# Replacements in a minibinder against RimM

The target is ribosome maturation factor RimM from Erysipelothrix sp.

Target sequence: MTRLKIGTITKTIGLQGVCRVYSNTDFLEERFKKGNHLYLEDGTRLIVEKATFKGIMVHVKFKEINSIEEAEKYRDIDLYVSEDDLHTLKEDEYYFYELKGCAVFENDQKIGIVTEVIESPAQTLLRIENEDQSFLLPFVKAFVMDVDIEGQRINVKLIEGFL

Starting minibinder: NSEEEQIEIVKTLLRILKALKKQIRKMPDNSFFKKLAEKLEKIVDKLYKLAKRQDDEEEFWELVDRIIDIIVEIIDIIEEDKEEKEKQ

A model of the two together, with the target as the first chain:
């Protein structure tokens, strides 16, 4: 069965086996929907129980992983979807493409619009512009608190003095 | 162009590190994080050179990724420290 890589387990969160997954693929919500099957390179199946999205990082609780000790065994391990699951994805569903045009807010104050998404194999950055300035922001959980594609809104938390 | 974009990214990382160093000064027992921030600044200097030369784009992005991961870890620790203090 052919499998495609969709992300990498980078960290354990808490004591109950929650895994932080870095994923730079389109269709994050579809891929990490409750009940979905993800696979390790060796074919081991993991079932998504819950996923919380933190920018491009996903906090995933897998049904099979219930302790920090179990989760640590999977640090730096790649996650895959089966070819069969891929056939259900629509080609016109581009997550990062949809970020362009979103209004960006910090504490309910609009600070700009996403005018460009800079993508690399390892990192994504947002270009945010308003009438006065243009700046880049790494698309990571430390800065991006919430993404509402339907509402075209991104909530951020910036380090004091960043701007 | 690629050079202009990469230089803008380097400037962004420097702005983040400057803001982060101010937060680190507020931490009790901050010597480890001060040394780490200084190490990150040296790596950003290397990024600047890579961007100006345009001779190794893969290394540029690899270092950017590594710096951002470390920054995220530092921010997580600062936030955990703040949460513990608010409960006291």

Every structure and binding outcome here is a computed prediction, not a measurement.

## Glu5Asp

Binder Glu5, in helix 1, rests against target Ile118, near the like-charged Glu116. If the parent (the best design so far, here the starting one) acquires Glu5Asp, which way does predicted binding move?

Sharply downward. Asp5 gains a salt bridge with target Arg127 but stays near Glu116 and loses Ile118, probably a costly contact to give up.

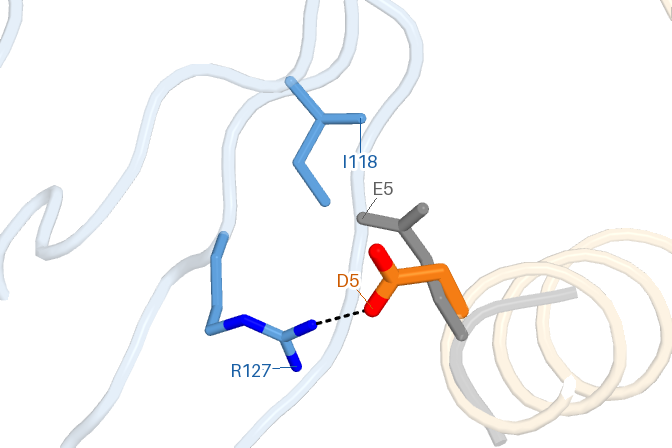
Glu5Asp beside target Ile118 and Arg127, old binder overlaid on the new pose, with the old side chain gray, the new orange and target residues blue. In every panel, a dashed line is a polar contact in that particular model; a bond that most other predictions lack is treated as absent in the text.

## Glu79Asp

Binder Glu79, in helix 3, forms a salt bridge with target Lys157. How does Glu79Asp alter the interaction?

It is predicted to stay much the same. The shorter acid still reaches Lys157. The parent stands.

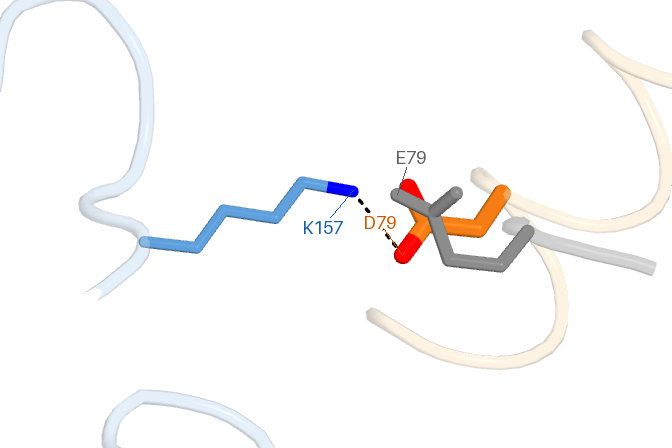
Glu79Asp with target Lys157.

## Ala19Ile

Binder Ala19, in helix 1, touches target Ile159. What is the verdict on Ala19Ile?

Neutral in the model, so it is not kept. Ile19 adds target Phe162, and binder Ile16 reaches Ile159, but binder Lys26 loses its salt bridge to target Glu160. These changes may offset one another.

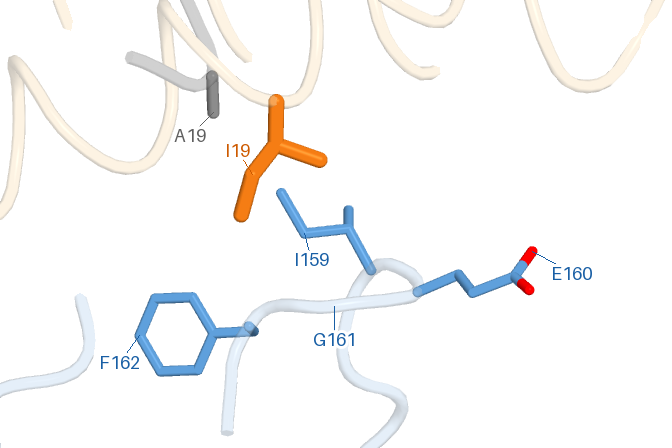
Ala19Ile with target Ile159, Glu160, Gly161 and Phe162.

## Arg15Lys/Asp65Gly

Binder Arg15 lies against target Phe162 and hydrogen-bonds to its backbone. Binder Asp65, in helix 3, contacts target Ala122 and hydrogen-bonds to Gln123. Does Arg15Lys/Asp65Gly reduce the binder's hold?

No, the predicted hold is firmer, and this mutant becomes the parent. Lys15 stays against Phe162, while Gly65 only grazes Ala122. Both hydrogen bonds disappear, so the contacts do not explain the gain, and neither replacement can be credited alone.

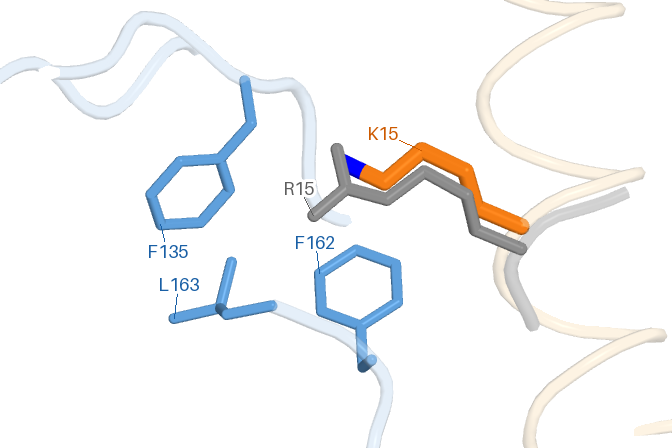
Arg15Lys with target Phe135, Phe162 and Leu163.

## Glu79Ala

Binder Glu79 still pairs with target Lys157. Compared with the parent, does Glu79Ala improve binding?

No, predicted binding is on a par, and Glu79 stays. Ala79 makes no lasting target contact, which suggests the salt bridge contributes little.

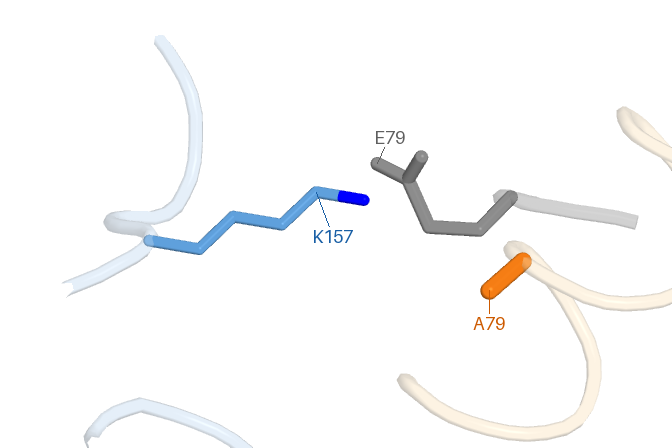
Glu79Ala with target Lys157.

## Trp61Tyr/Asp76Asn

In helix 3, binder Trp61 covers target Ser120, Pro121 and Ala122, while binder Asp76 has no stable target contact. Where would Trp61Tyr/Asp76Asn take binding?

Probably nowhere: the prediction is flat and the parent remains. Tyr61 trades Ala122 for target Tyr22, and Asn76 is also unengaged. Another aromatic ring seems able to cover this loop.

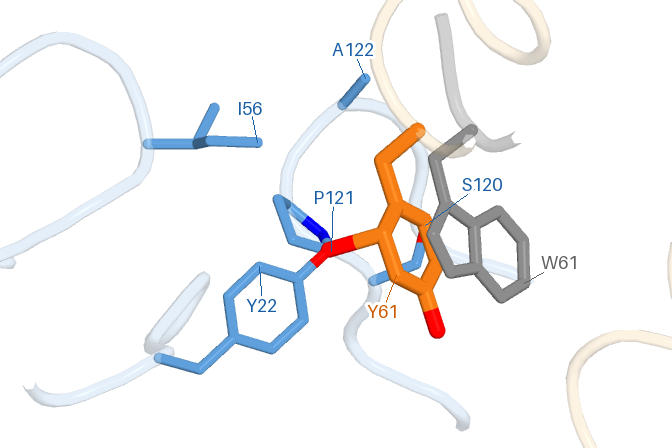
Trp61Tyr with target Tyr22, Ile56, Ser120, Pro121 and Ala122.

## Leu20Met

Binder Leu20, in helix 1, leans on target Ile159. What does Leu20Met do to the interaction?

The model leaves it essentially unaltered, and Leu20 stays. Met20 merely brushes Ile159, so this contact may be peripheral.

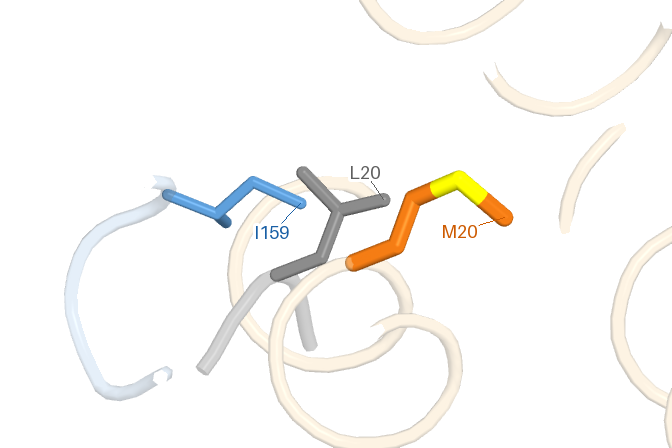
Leu20Met with target Ile159.

## Ile16Lys

Binder Ile16 nestles among target Pro138, Phe143 and Phe162. How does Ile16Lys fare?

It is predicted to be severely detrimental and is dropped. The mutant cannot be placed reliably on the target. Burying a charge among these nonpolar rings is the likely problem.

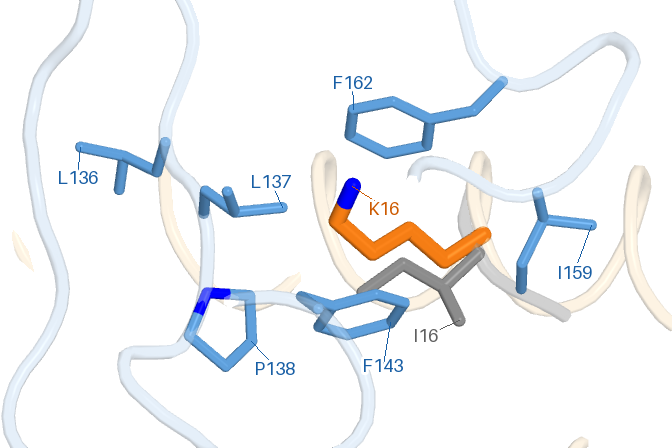
Ile16Lys overlaid on the parent's pose, with target Leu136, Leu137, Pro138, Phe143, Ile159 and Phe162.

## Glu8Leu

Binder Glu8 forms a salt bridge with target Arg127 and touches Leu136. Does Glu8Leu loosen the hold?

Yes, the predicted hold is greatly reduced, so Glu8 stays. Leu8 keeps Leu136 but cannot pair with Arg127. This salt bridge appears to matter.

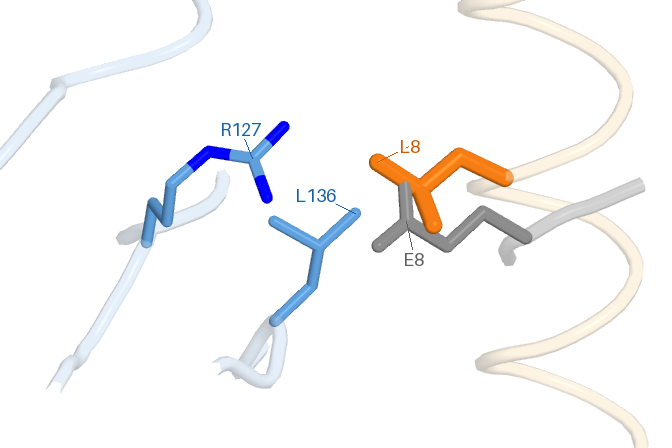
Glu8Leu with target Arg127 and Leu136.

## Ile9Leu

Binder Ile9 sits against Leu125 on a target strand. Does Ile9Leu bind better than the parent?

No, predicted binding declines steeply, and the mutant is discarded. Leu9 still touches Leu125, so the contacts offer no explanation. Isoleucine's particular branching may fit better.

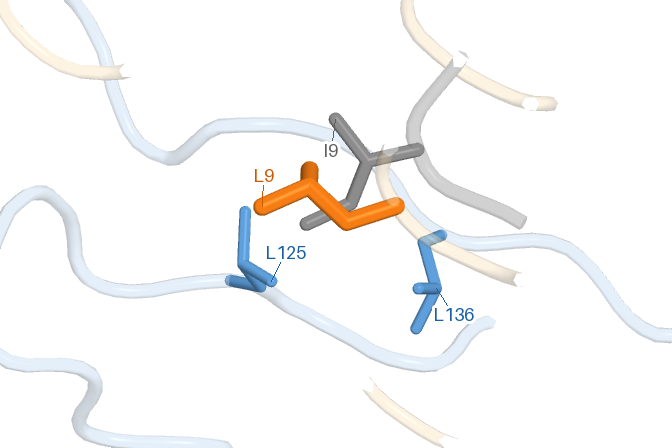
Ile9Leu with target Leu125 and Leu136.

## Ile9Asn

If binder Ile9, the neighbor of target Leu125, undergoes Ile9Asn, which way does binding go?

Far downward in the model, and Ile9 stays. Asn9 hydrogen-bonds to target Gln123 but leaves Leu125. Binder Thr12 gains target Pro138, and binder Glu5 moves away from target Glu116. None of this seems to make up for isoleucine's nonpolar fit.

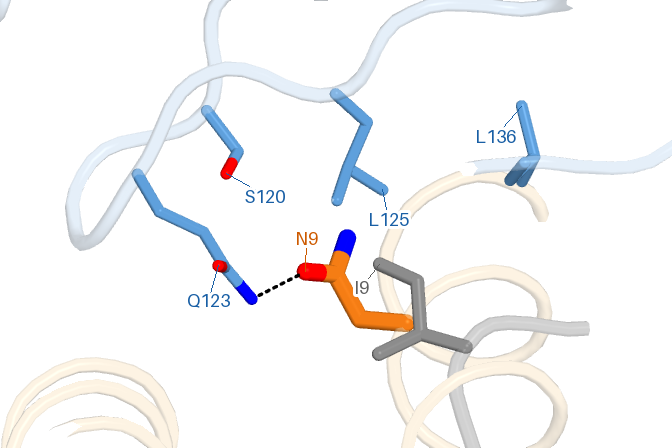
Ile9Asn with target Ser120, Gln123, Leu125 and Leu136.

## Ala19Ile on the Arg15Lys/Asp65Gly parent

Binder Ala19 now touches both target Ile159 and Phe162. How does Ala19Ile affect the interaction here?

The prediction hardly changes, and Ala19 remains. Ile19 adds target Gly161, binder Ile16 reaches Ile159, and binder Lys15 hydrogen-bonds to the Phe162 backbone. Binder Lys26 again loses target Glu160, and the extra contacts bring no net gain.

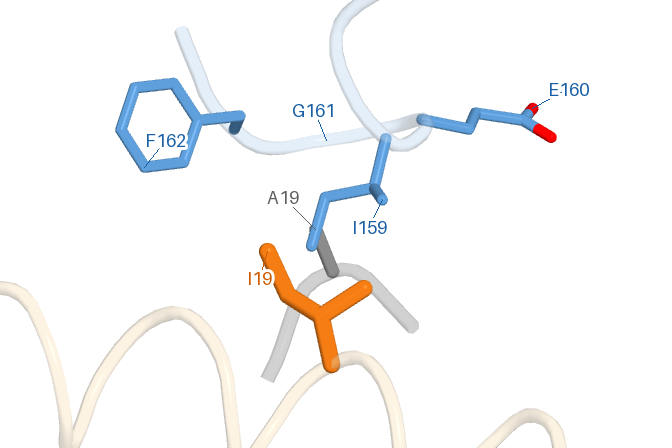
Ala19Ile with target Ile159, Glu160, Gly161 and Phe162.

## Lys15Phe

Binder Lys15 lies along target Phe162. What is the verdict on Lys15Phe?

Detrimental, by prediction, so it is set aside. Phe15 also contacts Phe162, leaving the cause unclear. A long, flexible, positively charged side chain may suit this spot near the end of the target chain better than a ring.

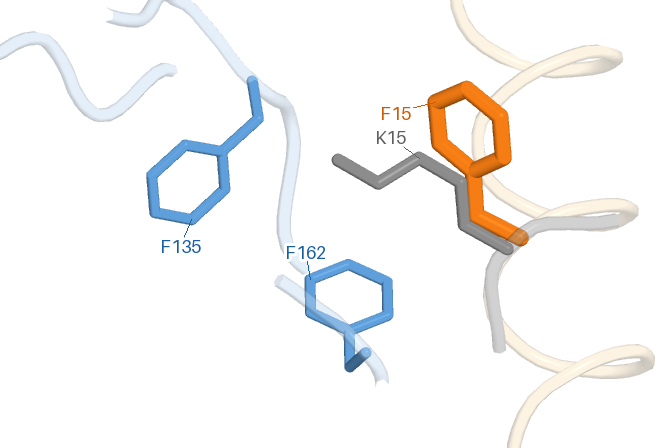
Lys15Phe with target Phe135 and Phe162.

## Ala19Ser

Binder Ala19 meets target Ile159 and Phe162. Does Ala19Ser weaken the hold?

Yes, the modelled hold is reduced, and the parent stands. Ser19 keeps only Ile159, although binder Lys15 gains a hydrogen bond to the Phe162 backbone. A hydroxyl probably suits this nonpolar patch poorly.

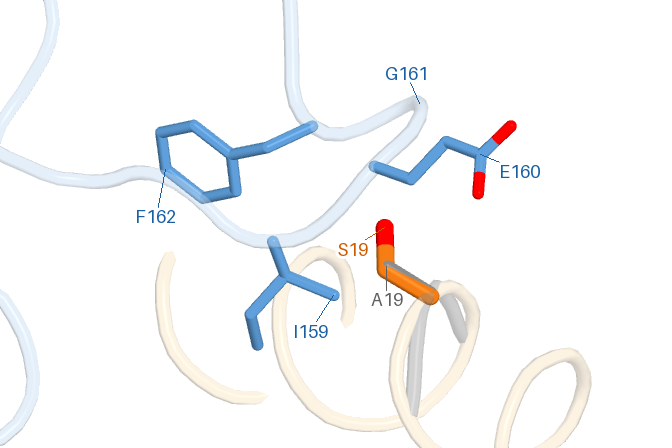
Ala19Ser with target Ile159, Glu160, Gly161 and Phe162, old binder overlaid on the new pose.

## Gln23Leu/Glu79Ile

Binder Gln23, in helix 1, skims target Ile159 and Glu160, while binder Glu79 pairs with target Lys157. Is binding improved by Gln23Leu/Glu79Ile?

No, it is predicted to be comparable, and neither replacement is kept. Leu23 settles against Ile159, while Ile79 has no persistent partner. Binder Ile9 loses target Leu125, and binder Ala19 loses target Phe162. Gains and losses may balance.

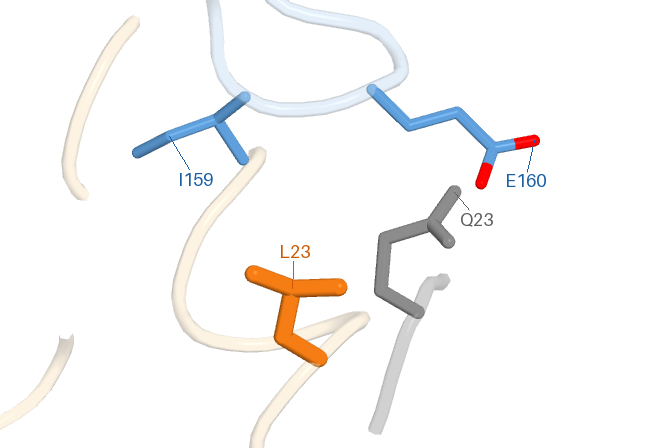
Gln23Leu with target Ile159 and Glu160.

## Ala19Asp/Trp61Glu

Binder Ala19 touches target Ile159 and Phe162, and binder Trp61 spans target Ser120 to Ala122. Where would Ala19Asp/Trp61Glu send binding?

Steeply downward, the model says, and the mutant is dropped. Asp19 keeps Ile159 but sits near the target's like-charged Glu160, and Glu61 retains only Ser120. The pose shifts: binder Ile9, Lys15 and Lys26 lose target contacts, while binder Ile16 and Asp69 gain some. Either acid could be responsible, since each replaces a nonpolar side chain.

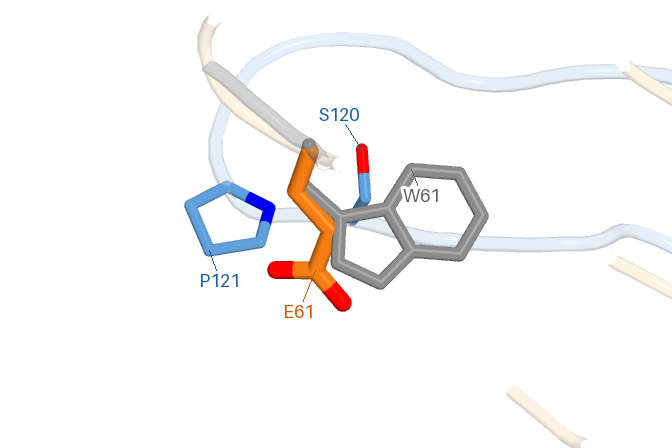
Trp61Glu with target Ser120 and Pro121, old binder overlaid on the new pose.

## Ala19Leu

Binder Ala19 sits against target Ile159 and Phe162. How does Ala19Leu alter the interaction?

It is predicted to be enhanced, and this mutant becomes the parent. Leu19 contacts target Ile159, Gly161 and Phe162. Binder Ile9 gains target Leu136, and binder Lys15 bonds to the Phe162 backbone, while binder Lys26 and Ile75 lose target Glu160 and Ile159, respectively. Ile19 reached the same residues without benefit, so the advantage may lie in leucine's shape or its greater preference for helices.

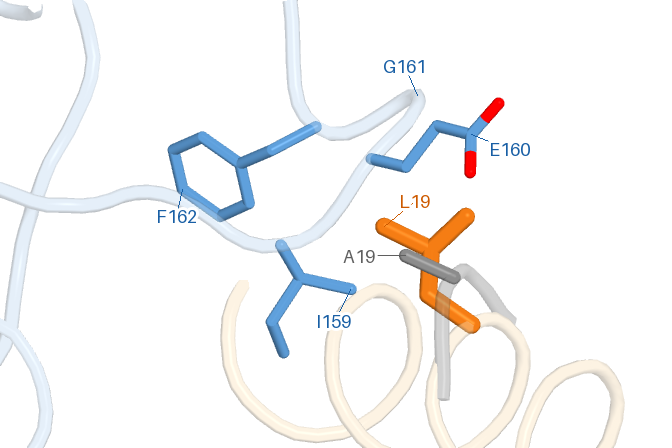
Ala19Leu with target Ile159, Glu160, Gly161 and Phe162.

## Glu79Arg

Binder Glu79 retains its salt bridge with target Lys157. What is the verdict on Glu79Arg?

Beneficial in the model, and it is kept. Despite the like charge, Arg79 lies against Lys157 and hydrogen-bonds to the target backbone there and at Ala142. Binder Ile75 regains target Ile159, while binder Ile9 loses target Leu136. Those backbone bonds, absent with Asp, Ala or Ile, probably outweigh the repulsion.

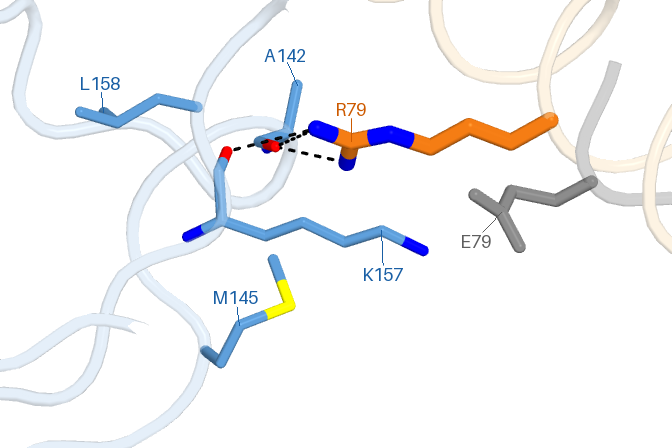
Glu79Arg with target Ala142, Met145, Lys157 and Leu158.

## Arg15Lys/Ala19Leu/Asp65Gly/Glu79Arg

This mutant is the best overall, with a confidently modelled interface and far better predicted binding than the start.

Final sequence: NSEEEQIEIVKTLLKILKLLKKQIRKMPDNSFFKKLAEKLEKIVDKLYKLAKRQDDEEEFWELVGRIIDIIVEIIDIIREDKEEKEKQ

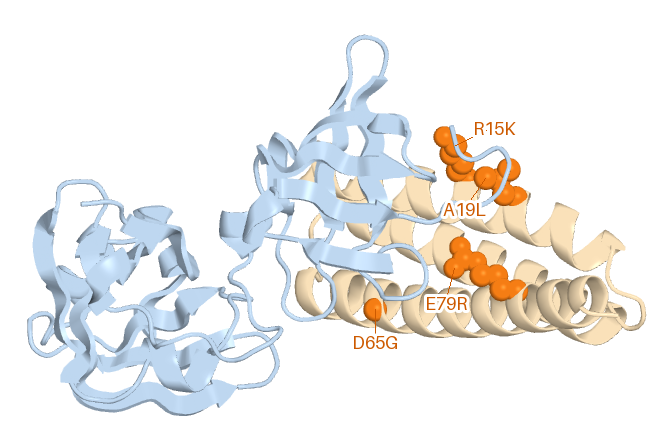
The final complex, target pale blue and binder pale orange, with side chains that differ from the start as orange spheres.

What does RimM want from a binder?

The predictions favor nonpolar side chains against the target's Pro138, Phe143, Ile159 and Phe162, notably binder Ile16 and Leu19. Binder Ile68, Val72 and Ile75 extend this surface from helix 3, though they are untested. Along the target's strands, the model prefers binder Glu5 reaching Ile118, Glu8 pairing with Arg127, and Ile9 against Leu125. It also favors Arg79 for backbone hydrogen bonds, and Lys15 together with Gly65. An aromatic residue at binder position 61 appears suitable.

The predictions argue against charge at binder position 16, serine at 19, phenylalanine at 15, acids at 19 and 61 together, and losing the acid at 8. Even the conservative Glu5Asp and Ile9Leu are predicted to cost a great deal, so side-chain length and shape seem to matter alongside chemistry.